# Design review: an antibody Fv against a DUF4142 protein

The target is a DUF4142 domain-containing protein from Flavobacterium.

Target sequence: MTISEKEETEASFFISTAKITQSIISKSQIAQQKSSDAIVQELGKRIEFQENQILNEISELATLKLIVVTEINATHKRDLYNLVDANGSDFNYIYLNAINEALKKQIELFETISRETNDKQILQVVLRYLPEQYKLLREIERIKKENV

Starting Fv, each chain numbered sequentially: VH: DVQLQESGPSLVKPSQTLSLTCSVTGDSITKGFWSWIRKFPGNRLEYMGYVNSNGGSEYNPSLKSRISITRDTSKNQYYLDLNSVTTEDTATYYCANISGYYWGQGTLVTVSA VL: DIVLTQSPATLSVTPGNSVSLSCRASQSVKDYLHWYQQKSHESPRLLIKYATERDSGIPSRFRGRGRGTRFRLSINSVETEDFGMYFCQQVNVDGSTFGGGTKLEIK

Nothing here has been tested at the bench; all structures and effects on binding are computed predictions.

## 1. L:Ser56

The variant puts glycine in place of L:Ser56, which grazes the target's Lys135 (H: and L: mark the antibody's heavy and light chains; unprefixed residues are the target's). Predicted binding is essentially unchanged, and the starting design remains the template. Glycine makes no lasting contact, suggesting that the serine contributes little.

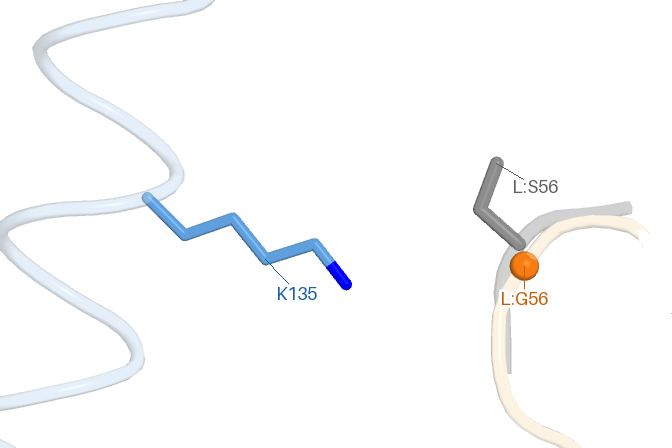
Glycine (orange) in place of L:Ser56 (gray), with the target's Lys135 (blue). The close-ups each come from a single predicted structure, whose polar contacts are dashed; a bond that most other predictions lack is treated as absent in the text.

## 2. H:Asp27, H:Ile98 and L:Asp31

Tyrosine goes in place of H:Asp27, tryptophan in place of H:Ile98 and lysine in place of L:Asp31. The old residues respectively form a salt bridge with Arg138, rest against Leu127, and pair with Arg128 near the like-charged Glu57.

The variant scores far below the template and is dropped. It has no reliable pose, so lost salt bridges and crowding by tryptophan are only possible causes.

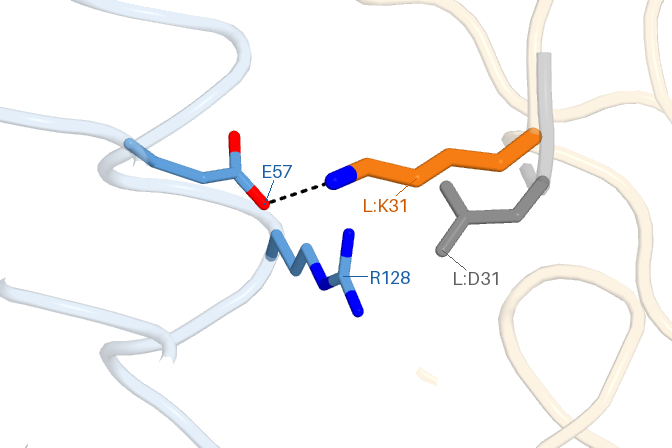
Lysine in place of L:Asp31, with Glu57 and Arg128.

## 3. H:Asn54 and L:Glu53

This variant has tyrosine in place of H:Asn54, which lies against Arg115, and methionine in place of L:Glu53, which hydrogen-bonds to Gln53 and forms a salt bridge with Arg128.

It ranks higher and becomes the template. Tyrosine keeps the Arg115 contact, methionine trades the polar bonds for packing against Gln53, and H:Phe33 leaves Val126. A ring may offer arginine a broader surface, and an exposed salt bridge may be cheap to lose, but neither replacement is tested alone.

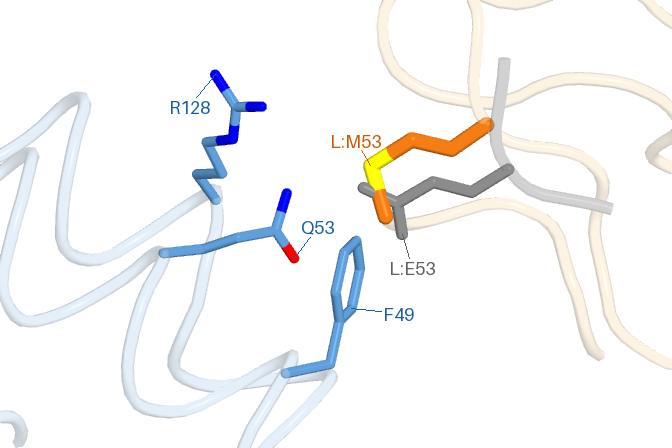
Methionine in place of L:Glu53, with Phe49, Gln53 and Arg128.

## 4. H:Gly32

Phenylalanine goes in place of H:Gly32, a CDR-H1 residue that just reaches Tyr134. The replacement is predicted to weaken binding and is not kept. The ring meets Pro131 and Tyr134, while H:Val2 loses Arg138. In this setting, the added bulk may cost more than its packing returns.

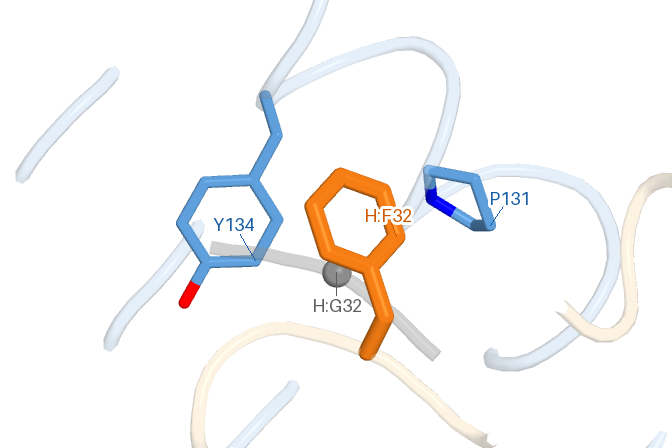
Phenylalanine in place of H:Gly32, with Pro131 and Tyr134.

## 5. H:Gly32 and L:Asp31

Here histidine stands in place of H:Gly32, beside Tyr134, and glycine in place of L:Asp31, a salt-bridge partner of Arg128. Predicted binding is much weaker, so the template stays. No dependable pose emerges to explain why. Variant 2 also removes L:Asp31, which hints that this acid matters without isolating it.

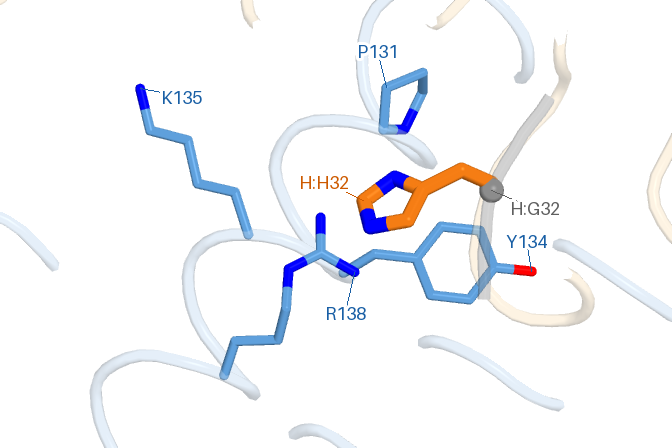
Histidine in place of H:Gly32, laid onto the template's pose, with Pro131, Tyr134, Lys135 and Arg138.

## 6. H:Tyr50, H:Tyr54 and L:Tyr50

The variant carries valine in place of both H:Tyr50, which brushes Leu127, and L:Tyr50, which lies against Arg128. It also has aspartate in place of H:Tyr54, which contacts Arg115.

It ranks far lower and is set aside. The pose moves: H:Val50 has no stable contact, L:Val50 only skims Gln53, and L:Val93 loses Leu127. H:Asp54 still meets Arg115, though without a salt bridge. Removing so much aromatic surface probably leaves the interface underfilled.

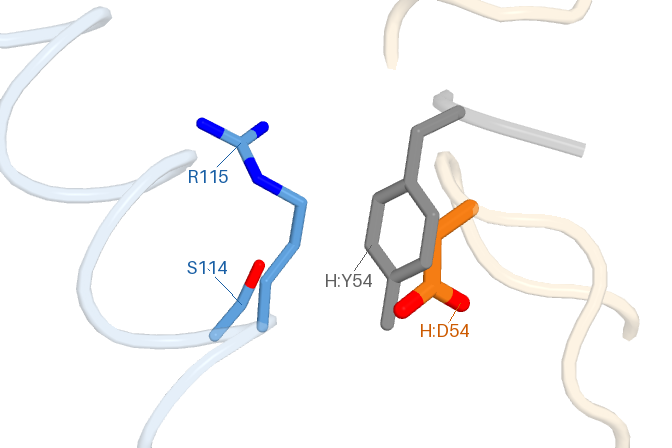
Aspartate in place of H:Tyr54, with Ser114 and Arg115.

## 7. L:Asn92

Threonine goes in place of L:Asn92, which lightly touches Gln124 from CDR-L3. The variant scores about level with the template and is not adopted. Threonine's contact is just as faint, so neither side chain seems to contribute much.

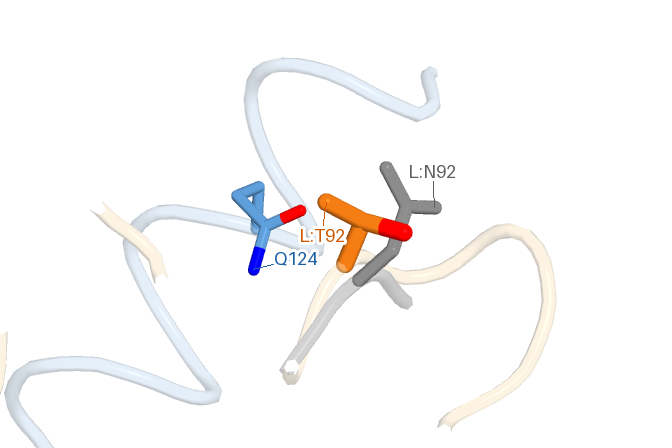
Threonine in place of L:Asn92, with Gln124.

## 8. H:Lys31

The replacement is arginine in place of H:Lys31, which rests on Tyr134 and hydrogen-bonds through its backbone to Arg138. Predicted binding is stronger, making this the new template. Arginine preserves those contacts, reaches Leu137 and forms a salt bridge with Glu141. Its longer side chain and broad charged tip likely engage more of this helix.

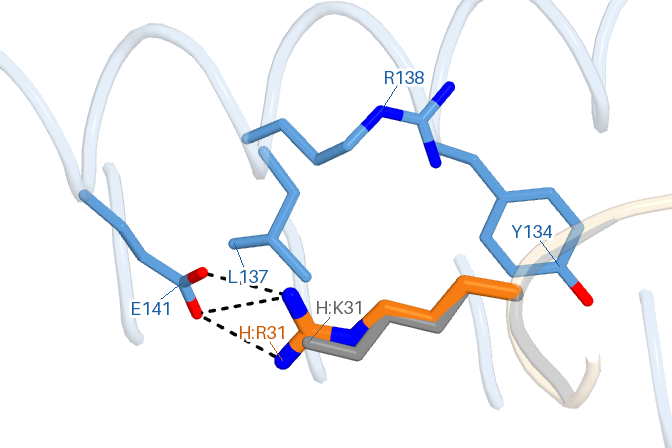
Arginine in place of H:Lys31, with Tyr134, Leu137, Arg138 and Glu141.

## 9. H:Gly32

Phenylalanine again goes in place of H:Gly32, which still grazes Tyr134 and now follows H:Arg31. The variant scores far below the template and is discarded. The ring meets Pro131 and Tyr134 as before, but Arg138 loses its packing with H:Val2 and H:Asp27 and its bond to the H:Arg31 backbone. A ring seated here appears to pry the loop away from Arg138.

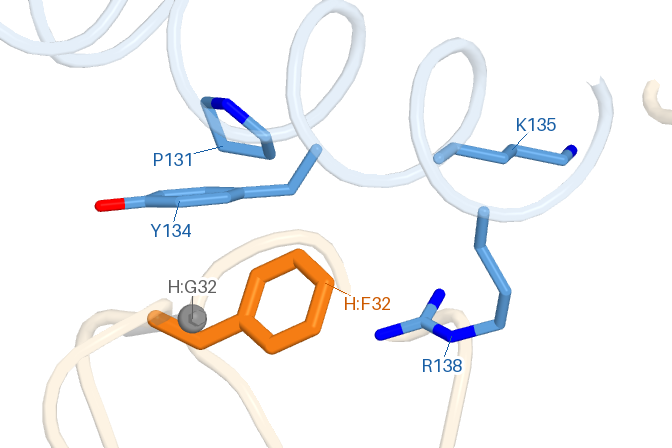
Phenylalanine in place of H:Gly32, with Pro131, Tyr134, Lys135 and Arg138.

## 10. H:Arg31 and H:Gly32

Asparagine goes in place of H:Arg31, which engages Tyr134, Leu137, Arg138 and Glu141, and methionine in place of H:Gly32, at the edge of Tyr134.

The pair is predicted to weaken binding greatly, and the template stands. Asparagine retains only Tyr134, while methionine contacts Pro131. Elsewhere H:Val2 loses Arg138, H:Tyr54 its hydrogen bond to the Ser114 backbone, and L:Asp55 its salt bridge with Lys135. Shorter reach and new bulk may both contribute.

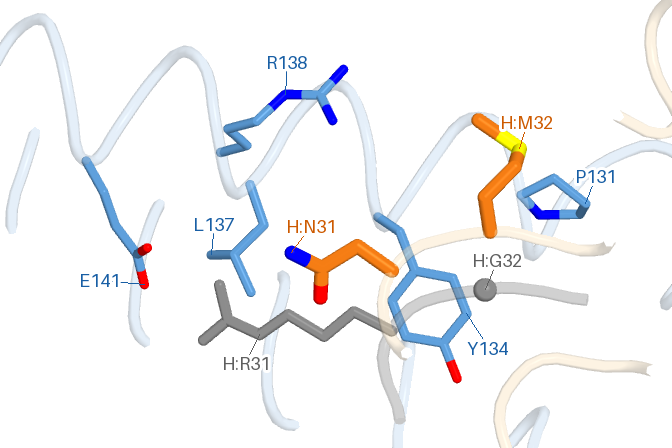
Asparagine in place of H:Arg31 and methionine in place of H:Gly32, with Pro131, Tyr134, Leu137, Arg138 and Glu141.

## 11. H:Arg31 and H:Gly32

This variant has lysine in place of H:Arg31, whose contacts run from Tyr134 to Glu141, and threonine in place of H:Gly32, next to Tyr134.

It ranks much lower and is not carried forward. Lysine only brushes Tyr134, and threonine Leu127. H:Ile98 gains packing with Leu127, but H:Val2 loses Arg138, H:Ser53 its hydrogen bond to Tyr134, and L:Val93 its contact with Leu123. Reversing variant 8 probably explains part of the drop, and branched threonine may also distort the loop.

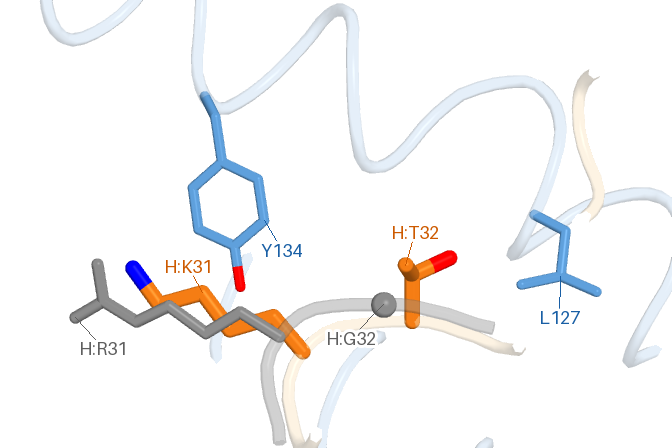
Lysine in place of H:Arg31 and threonine in place of H:Gly32, with Leu127 and Tyr134 and the template laid onto the new pose.

## 12. H:Asp27, H:Gly32 and H:Ser99

Phenylalanine goes in place of both H:Asp27, which packs and pairs with Arg138, and H:Gly32, which skims Tyr134. Asparagine goes in place of H:Ser99, a CDR-H3 residue in faint contact with Pro131.

The variant scores above the template and succeeds it. In a shifted pose, H:Phe27 lies against Tyr134, H:Phe32 covers Leu127, Leu130 and Pro131, and H:Asn99 hydrogen-bonds to the Leu127 backbone. H:Arg31 exchanges Glu141 and Arg138 for a salt bridge with Glu111 and a backbone hydrogen bond to Tyr134. H:Phe33 gains Leu123, while H:Val2 loses Arg138.

Since H:Phe32 alone ranks lower, one or both accompanying replacements probably let its ring reach a more hydrophobic seat, offsetting the loss of Arg138.

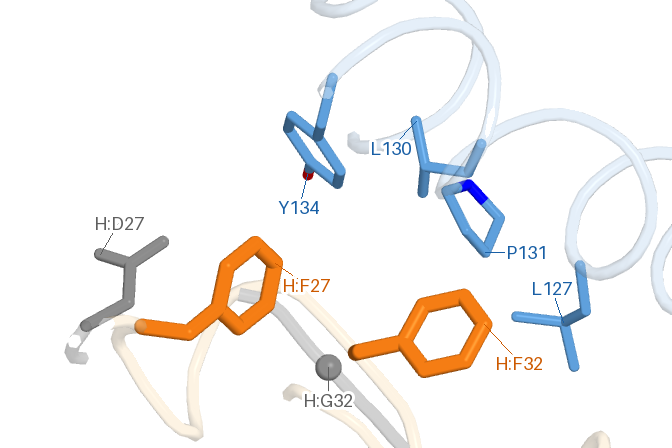
Phenylalanine in place of H:Gly32 and H:Asp27, with Leu127, Leu130, Pro131 and Tyr134 and the previous template laid onto the new pose.

## 13. L:Tyr50 and L:Met53

The variant puts tryptophan in place of L:Tyr50, which rests against Arg128, and glutamate in place of L:Met53, now only grazing Gln53.

Predicted binding is weaker, and neither is kept. Tryptophan holds Arg128, glutamate restores the bonds to Gln53 and Arg128, and L:Val91 gains Leu127. However, H:Phe33 loses Leu123 and Leu127, hydrophobic packing that may be worth more than the recovered polar bonds.

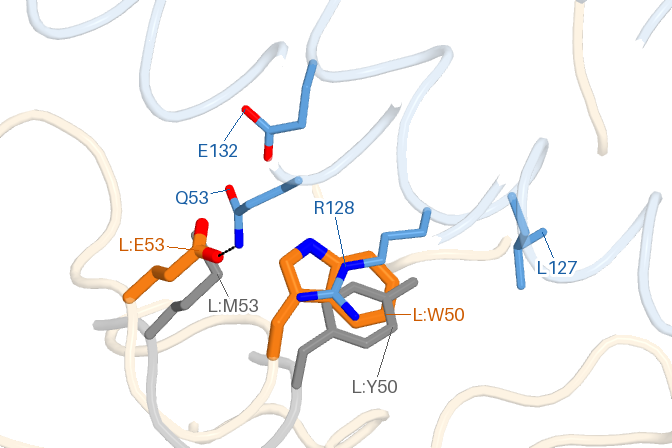
Tryptophan in place of L:Tyr50 and glutamate in place of L:Met53, with Gln53, Leu127, Arg128 and Glu132.

## 14. H:Ser53 and L:Tyr50

Asparagine goes in place of H:Ser53, which lightly touches Ser114 and Arg115, and tryptophan in place of L:Tyr50, against Arg128.

The variant ranks lower, leaving the template unchanged. Asparagine only skims Glu111, Ser114 and Leu130. Tryptophan contacts Arg128 and Leu127, and L:Val91 and L:Val93 also gain Leu127, yet H:Phe33 again loses Leu123. Tryptophan is the suspect shared with variant 13, though it is never tried alone.

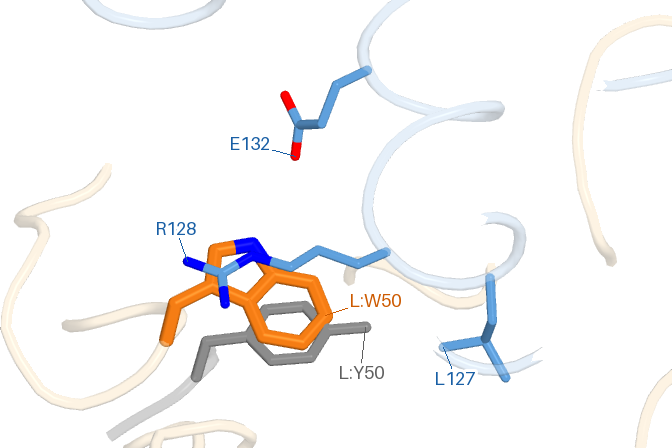
Tryptophan in place of L:Tyr50, with Leu127, Arg128 and Glu132.

## The resulting design

Variant 12 is the best overall, ranking far above the start with a confidently predicted interface. It carries H:Tyr54 and L:Met53 from variant 3, H:Arg31 from variant 8, and its own H:Phe27, H:Phe32 and H:Asn99.

Final Fv: VH: DVQLQESGPSLVKPSQTLSLTCSVTGFSITRFFWSWIRKFPGNRLEYMGYVNSYGGSEYNPSLKSRISITRDTSKNQYYLDLNSVTTEDTATYYCANINGYYWGQGTLVTVSA VL: DIVLTQSPATLSVTPGNSVSLSCRASQSVKDYLHWYQQKSHESPRLLIKYATMRDSGIPSRFRGRGRGTRFRLSINSVETEDFGMYFCQQVNVDGSTFGGGTKLEIK

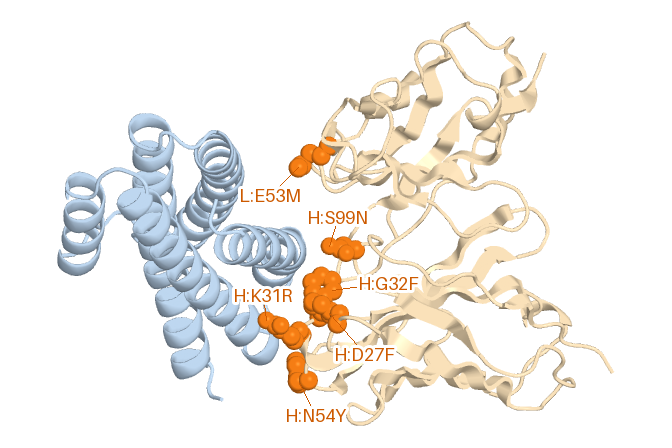
The final complex, with the target pale blue, the antibody pale orange and side chains that differ from the start as orange spheres.

## What this target wants

The predictions favor hydrophobic cover over Leu123, Leu127, Leu130, Pro131 and Tyr134, supplied by H:Phe27, H:Phe32, H:Phe33 and H:Ile98, with H:Asn99 bonding to the backbone. Around this patch they favor H:Arg31 reaching a glutamate, and tyrosines against arginines: H:Tyr54 at Arg115 and L:Tyr50 at Arg128.

The modelled polar contacts pair L:Asp31 with Arg128, L:Asp94 with Lys120, L:Tyr32 with Glu57, L:Lys49 and H:Tyr101 with Glu132, and the CDR-L3 backbone with Gln124. Of these, only L:Asp31 is ever replaced.

The predictions disfavor phenylalanine in place of H:Gly32 on its own, so H:Phe27, H:Phe32 and H:Asn99 are best kept together. On the less certain evidence of combined replacements, they also disfavor removing L:Asp31, shrinking the interface tyrosines and putting tryptophan in place of L:Tyr50.